# Refining a Nanobody Against a DUF1492 Domain-Containing Protein

The target is a DUF1492 domain-containing protein, or possibly one domain of it. Its binding site lies on helices, where acidic and basic side chains mingle with hydrophobic ones.

Target sequence: MTPEQVKEKLEGVKWISKEIKGLYLELEALEGGIIKKPTLSHSRVQASRENKTENNLISVLKLKEDTLQRIERLTEERMEISRLIDKLVNPLERSVLRLFYLNNLDAWQVAEEIDKSKTTVYRVKQEAIEHLSKVEGAN

Starting binder, a nanobody (VHH) of 114 residues: QVQLVESGGGLVQVGGSLRLSCVVSGSVNSYSYMGWYRQAPGKRREMVADISSFDRTYYAGSVKGRFTISRDNAKKTSYLQMNNVKPEDTGVYYCRLPFGGSYWGQGTQVTVSS

Modelled complex:
């Protein structure tokens, strides 16, 4: 891979992480809908409402399952990026890439976490990308 | 900006084969995560196949073993090979790039006849 191709894969994981977060929020909203139970006494109207609630529950459970499968697939993609980063021998390079791309910290936050300057963060990030471009073919 | 153009749809006999193509143009790299979805009349759009940035493939249970997703990075093209097609495979097939609200193509119609 070229350094630009490495950078594009790393940038891609940022959108994957955002999509995973959004899918978990969708999952929480679906669980809120599942908890709705009628407590009313039996009647023709109540029986009709209960049947509609059961059909809604089946539909929500199917959508929940589909959402979980999407999360699983995107999580596999994120894990591939983590394994790629682990091919770096320099632990500072690994930390900078993890914090910046996998944890979505900005350069100021990364600098604070590793107790370095922002200039050092950018330099190490660029060096890490260049080193990763050389190890891609080693597998 | 990004455009996706599907092609290769049409009429196919039960048990037959068809190959769909999706050409990507614009600034998005061919290493992006790509998917194929389909929609039958009156149904929700459903996932058919995904190919990851690392070329891992994923399939819906209903098509596993019959369909194959692939990519040609040089041509910026994704393919969906549909083998042993069934009547339930009838629908409009869309390719997808999931950036910033998702990019979709216009769709290509597949109709399976006996």
């Amino acid at each position: 891979m070229t350094p630009e191709q490495v950078k594009e894969k790393l940038e891609g994981v940022k959108w994957i992480s955002k999509e995973i977060k959004g899918l978990y929020l969708e999952l929480e909203a679906l669980e809120g809908g599942i908890i709705k139970k009628p407590t009313l006494s039996h009647s023709r109207v109540q029986a009709s409402r209960e049947n509609k609630t059961e059909n809604n529950l089946i539909s929500v459970l199917k959508l929940k399952e589909d959402t979980l499968q999407r999360i699983e697939r995107l999580t596999e993609e994120r894990m591939e990026i983590s394994r790629l980063i682990d091919k770096l021998v320099n632990p500072l390079e690994r930390s900078v890439l993890r914090l910046f791309y996998l944890n979505n910290l900005d350069a100021w936050q990364v600098a604070e976490e590793i107790d370095k300057s922002k200039t050092t963060v950018y330099r190490v990030k660029q060096e890490a990308i260049e080193h990763l471009s050389k190890v891609e073919g080693a597998n | 900006q990004v455009q996706l153009v599907e092609s290769g749809g049409g009429l196919v006999q039960v048990g037959g084969s068809l190959r769909l193509s999706c050409v990507v143009s614009g600034s998005v790299n061919s290493y992006s995560y790509m998917g194929w979805y389909r929609q039958a009349p009156g149904k929700r759009r459903e996932m058919v196949a995904d190919i990851s940035s690392f070329d891992r493939t994923y399939y819906a249970g209903s098509v596993k073993g019959r369909f194959t997703i692939s990519r040609d990075n040089a041509k910026k093209t994704s393919y969906l090979q549909m083998n042993n097609v069934k009547p339930e495979d009838t629908g409009v097939y869309y390719c997808r790039l999931p950036f910033g609200g998702s990019y979709w193509g216009q769709g290509t119609q597949v109709t399976v006849s006996s």

Numbering runs sequentially along each chain and follows no antibody scheme. All structures and outcomes here are computed rather than measured. Each trial makes replacements in the best binder so far, called the reference.

## Trial 1: S52Q

Binder S52, in CDR2, only grazes target E77. In terms of binding the target, S52Q is predicted to make the binder inferior to the reference. The variant has no reliable pose, but glutamine may be too long for a space that suits serine. The starting design remains the reference.

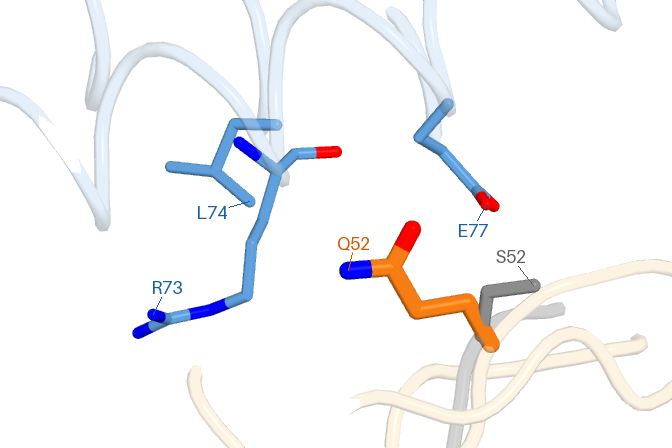
S52Q laid onto the earlier pose, with the old side chain gray, the new one orange, and target R73, L74 and E77 blue. Only one of the repeated predictions is pictured each time, with dashes for its possible hydrogen bonds; the discussion ignores those that don't recur across predictions.

## Trial 2: D50E+S52R+S53V+R96K

Binder D50 and R96 form salt bridges with target R73 and E19, respectively. Binder S52 brushes target E77, while S53 hydrogen-bonds to that glutamate and to target K9. In the prediction, these replacements render the binder less sticky toward the target.

No new contacts can be assigned. Both charge swaps are conservative but alter reach, and valine lacks serine's hydroxyl, so several polar contacts may weaken together.

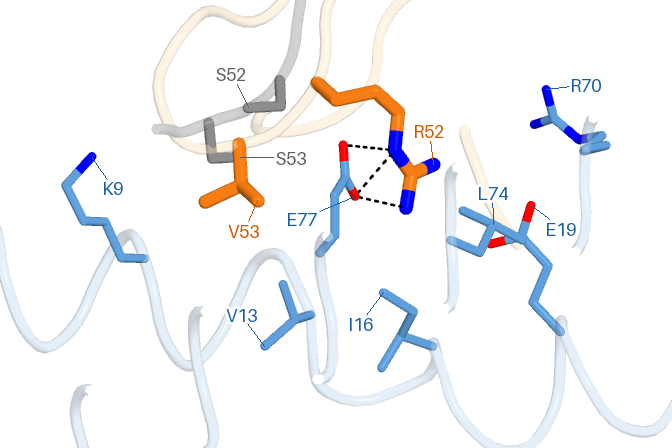
S53V and S52R with target K9, V13, I16, E19, R70, L74 and E77.

## Trial 3: Y31Q+S52R+F54Y+Y58W

Binder Y31 packs against and hydrogen-bonds to target Q5. In CDR2, S52 lies near target E77, F54 covers target E77, E80 and I81, and Y58 rests on target R73. With these replacements, predicted binding suffers.

The pose is uncertain. All three CDR2 side chains grow, so crowding is a plausible cause.

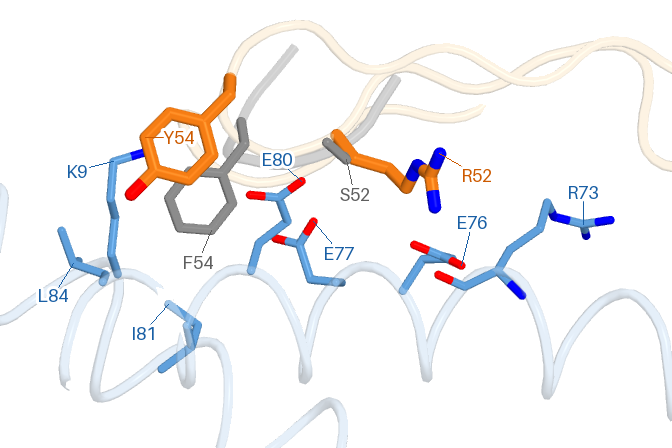
F54Y and S52R laid onto the earlier pose, near target R73, E77, E80 and I81.

## Trial 4: Y31T+D50N+R96D

Binder Y31 contacts target Q5, while binder D50 and R96 pair with target R73 and E19. Once these replacements are made, the binder is expected to hold the target more loosely.

No dependable pose emerges. Asparagine removes the charge from one salt bridge, and aspartate reverses it in the other, possibly repelling target E19.

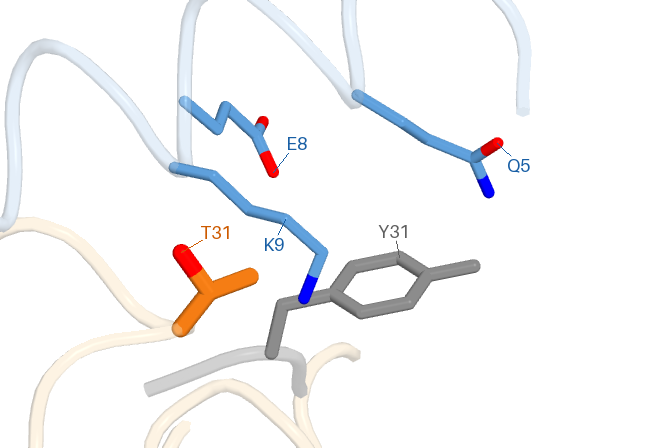
Y31T with target Q5, E8 and K9.

## Trial 5: Y33L+R56N+P98K+F99Y

Binder Y33 lies against target L74 and E77, and binder R56 forms a salt bridge with target E80. In CDR3, P98 skims target W15 and E19, and F99 leans on the same tryptophan. The predicted effect of this variant is to reduce binding relative to the reference.

Its placement is unresolved. Losing a salt bridge, an aromatic ring at position 33 or proline's restraint on the loop could each contribute.

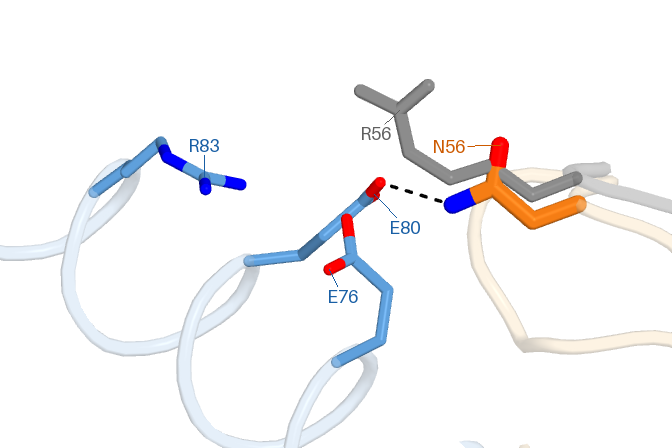
R56N with target E76, E80 and R83.

## Trial 6: N29S

Binder N29, in CDR1, hydrogen-bonds to target E8. For binding the target, N29S is predicted to leave the binder on par with the reference.

Serine bonds to the backbone of target E8, so one small polar side chain apparently substitutes for another. The reference keeps N29.

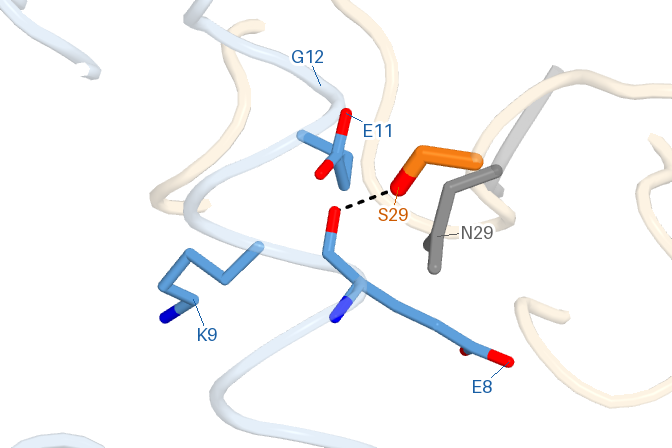
N29S with the old binder laid onto the new pose, beside target E8, K9, E11 and G12.

## Trial 7: Y31F+Y33F+R56N+Y58F

Three binder tyrosines are involved: Y31 on target Q5, Y33 on target L74 and E77, and Y58 on target R73. Binder R56 pairs with target E80. As modelled, the replacements make the binder less sticky.

There is no trustworthy pose to inspect. The rings survive, so the cost may lie in the missing hydroxyls, the lost positive charge, or both.

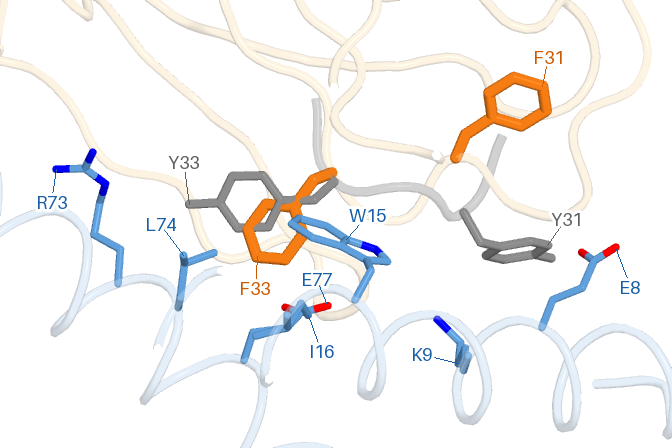
Y33F and Y31F laid onto the earlier pose, near target E8, K9, L74 and E77.

## Trial 8: N29T+S52E+S53G

Binder N29 bonds to target E8, binder S52 grazes target E77, and binder S53 bonds to target K9 and E77. Under these replacements, computed binding suffers.

The new contacts are unknown. Glutamate at position 52 might repel target E77, while glycine removes a hydroxyl and may loosen the loop.

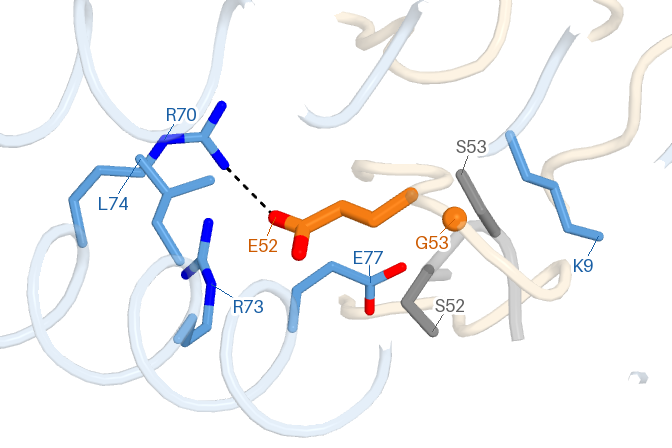
S52E and S53G with target K9, R70, R73, L74 and E77.

## Trial 9: N29Y+S52N+S53D+R96D

Binder N29, S52 and S53, which between them meet target E8, K9 and E77, change along with R96, the partner of target E19. With this set in place, the binder is predicted to bind more loosely.

The variant cannot be placed with confidence. Both new aspartates would face target glutamates in the reference pose, suggesting charge repulsion.

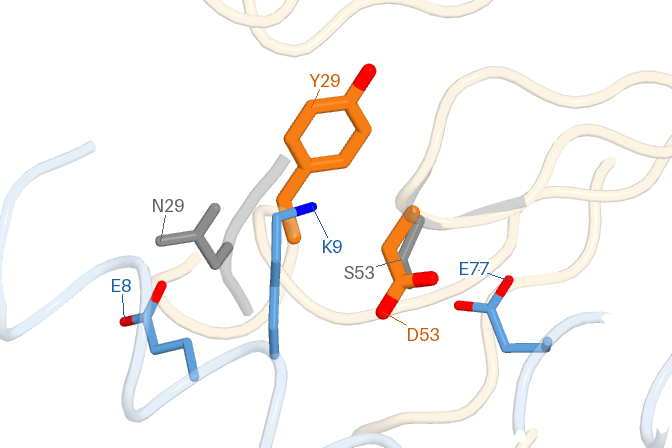
N29Y and S53D laid onto the earlier pose, with target E8, K9 and E77.

## Trial 10: Y33D+S53R+F54L+Y58V

Binder Y33, S53 and F54 all touch target E77, with further contacts to target L74, K9, E80 and I81. Binder Y58 lies on target R73. Relative to the reference, this variant is expected to reduce binding.

No clear pose results. Removing three aromatic rings may cost packing, and aspartate at position 33 would sit near acidic target E77. The starting design is still the reference.

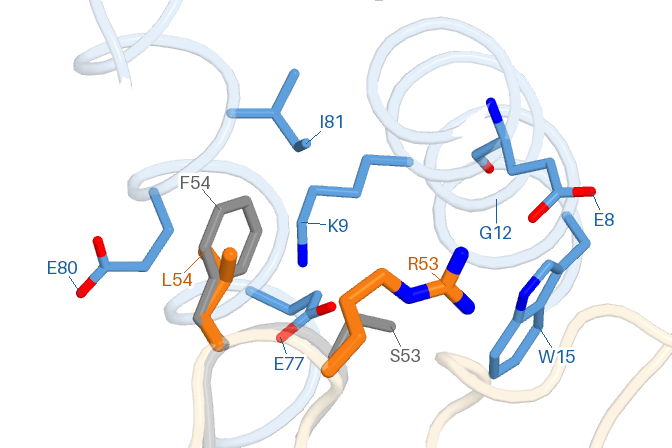
S53R and F54L laid onto the earlier pose, near target K9, E77, E80 and I81.

## Trial 11: Y31F+Y33R+G100R

Binder Y31 contacts target Q5, binder Y33 covers target L74 and E77, and binder G100 has no lasting target contact. In terms of predicted binding, these replacements make the binder superior, and it becomes the reference.

Binder R33 forms salt bridges with target E19 and E77 and packs against target I16 and E77. Binder R100 lies on target W15, while F31 gives up target Q5 and merely brushes target E8. Elsewhere, binder S30 gains a hydrogen bond to the target E8 backbone and contact with target E11, and binder F54 leaves target E77.

Arginine plausibly suits position 33 because its hydrocarbon stem can meet isoleucine while its charged tip links two glutamates. The three replacements arrive together, however, so none earns sole credit.

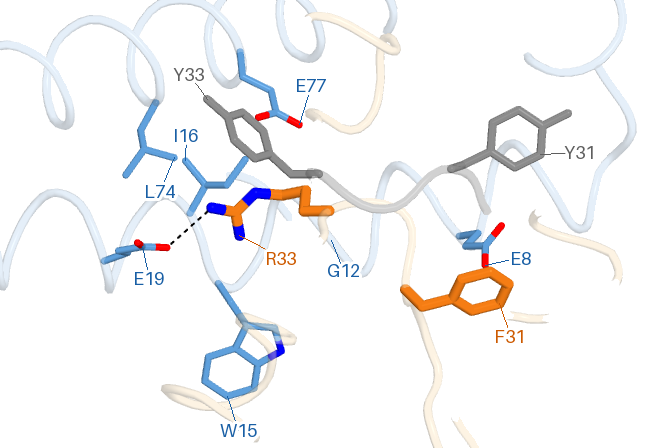
Y33R and Y31F with target E8, G12, W15, I16, E19, L74 and E77.

## Trial 12: S53T+Y58W+R96K

Binder S53 still hydrogen-bonds to target K9 and E77, binder Y58 rests on target R73, and binder R96 pairs with target E19. In the prediction, these replacements render the binder far less sticky, and they are discarded.

No reliable pose shows why. Each keeps its chemical class, which suggests that exact shape or reach matters at one or more of these positions.

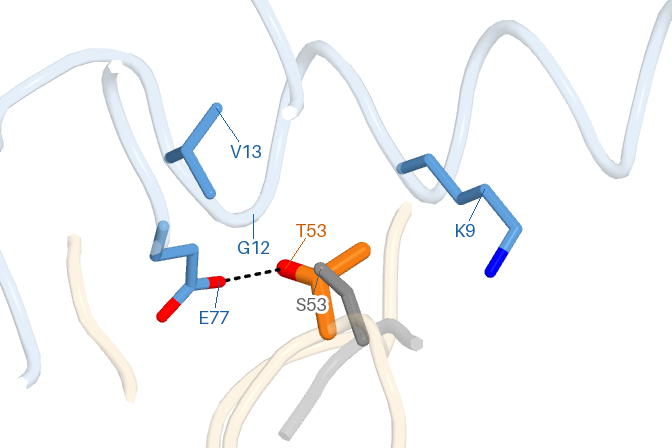
S53T with target K9, G12, V13 and E77.

## Trial 13: N29S+F54L+R56K+F99S

Binder N29 now touches target E11, and binder F54 covers target E80 and I81. Binder R56 packs and forms a salt bridge with target E80, and binder F99 leans on target W15. Once these replacements are made, the binder is predicted to bind more tightly, and all four enter the reference.

Binder S29 keeps the contact with target E11, L54 packs against target E77 and E80, K56 retains the salt bridge, and S99 scarcely reaches target W15. Binder S32 gains a hydrogen bond to the target E8 backbone, and binder R33 meets target G12. Smaller side chains may let CDR1 settle closer. N29S was neutral alone in the starting design, hinting that the other replacements matter more.

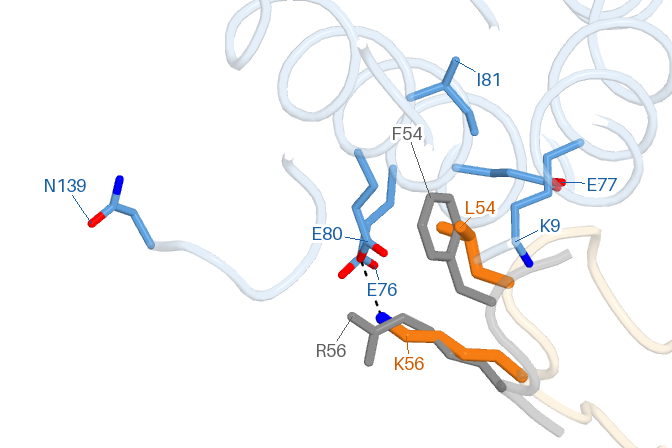
F54L and R56K near target K9, E76, E77, E80 and I81.

## Trial 14: S30H

Binder S30 hydrogen-bonds to the backbone of target E8 and G12 and touches target E11. The computed effect of S30H is to improve binding, so it is carried forward.

Histidine trades those hydrogen bonds for packing against target E11 and G12. Glycine has no side chain, and probably leaves room for a flat ring against the helix. Binder framework residue R44 also reaches target L63, while binder D50 loses its salt bridge with target R73, suggesting a shift in pose.

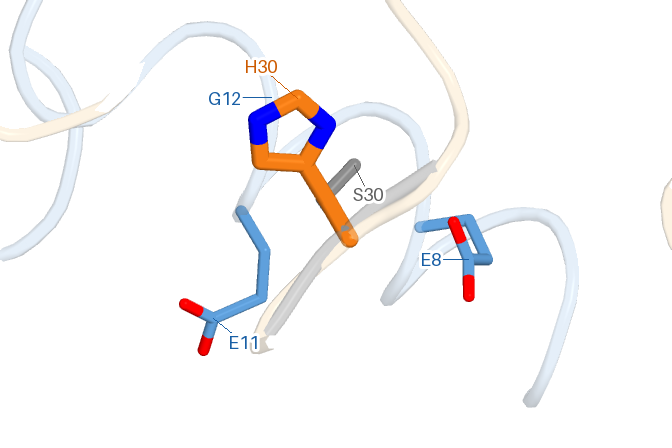
S30H with target E8, E11 and G12.

## Trial 15: S29R

Binder S29 sits against target E11. In terms of binding, S29R is predicted to leave the binder on par with the reference, which keeps serine.

Arginine only skims target E8 and E11 and forms no salt bridge with either, although binder D50 regains its bridge to target R73. As in trial 6, position 29 appears tolerant, perhaps because it lies at the interface edge.

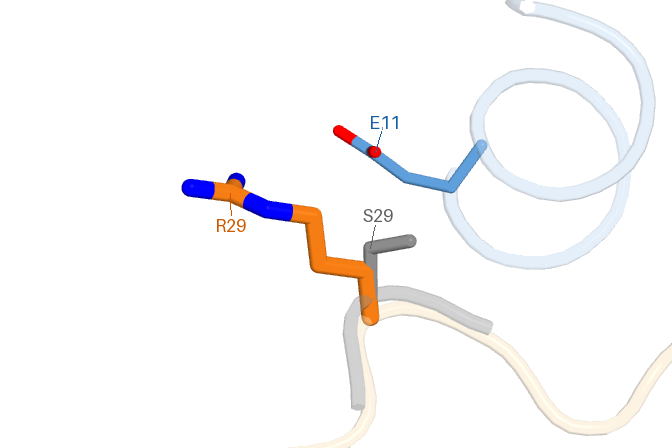
S29R with target E11.

## What this target wants from a binder

The best design comes from trial 14 and carries N29S+S30H+Y31F+Y33R+F54L+R56K+F99S+G100R. Its predicted binding is far better than that of the starting design, and its interface is modelled with moderate confidence.

Final sequence: QVQLVESGGGLVQVGGSLRLSCVVSGSVSHFSRMGWYRQAPGKRREMVADISSLDKTYYAGSVKGRFTISRDNAKKTSYLQMNNVKPEDTGVYYCRLPSRGSYWGQGTQVTVSS

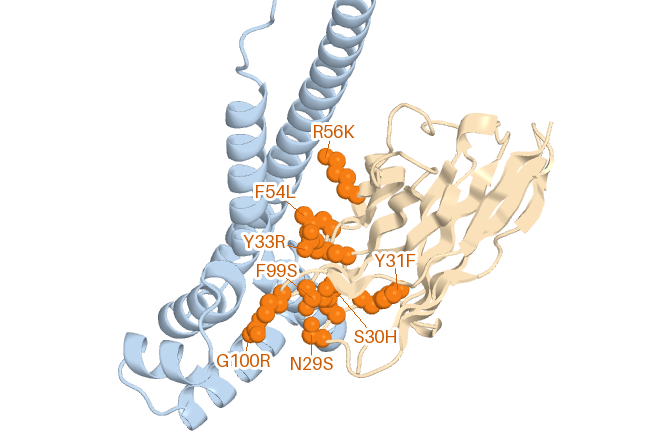
The final complex, with the target pale blue, the binder pale orange, and side chains that differ from the start as orange spheres.

The predictions favor positive charge facing target E19 and E77: binder R33 bridges both, and R96 also pairs with the former. They favor histidine at binder position 30 against target E11 and G12, the only gain traced to a single replacement. Beside it, binder F31 and S32 hold target E8 through hydrogen bonds involving backbone atoms.

The favored CDR2 keeps small serines at 52 and 53 beside target E77, a hydrophobic residue at 54 over target E80 and I81, and tyrosine at 58 on target R73. In CDR3, the long side chain of R100 covers target W15. Binder position 29 accepts varied polar residues, and the salt bridges from binder positions 50 and 56 are absent from the final interface.

The predictions argue against enlarging binder S52, and every variant placing a new acid near target E19 or E77 fares worse. So does every variant replacing binder S53, Y58 or R96, even conservatively. Those three are never changed alone, so keeping them is a cautious inference.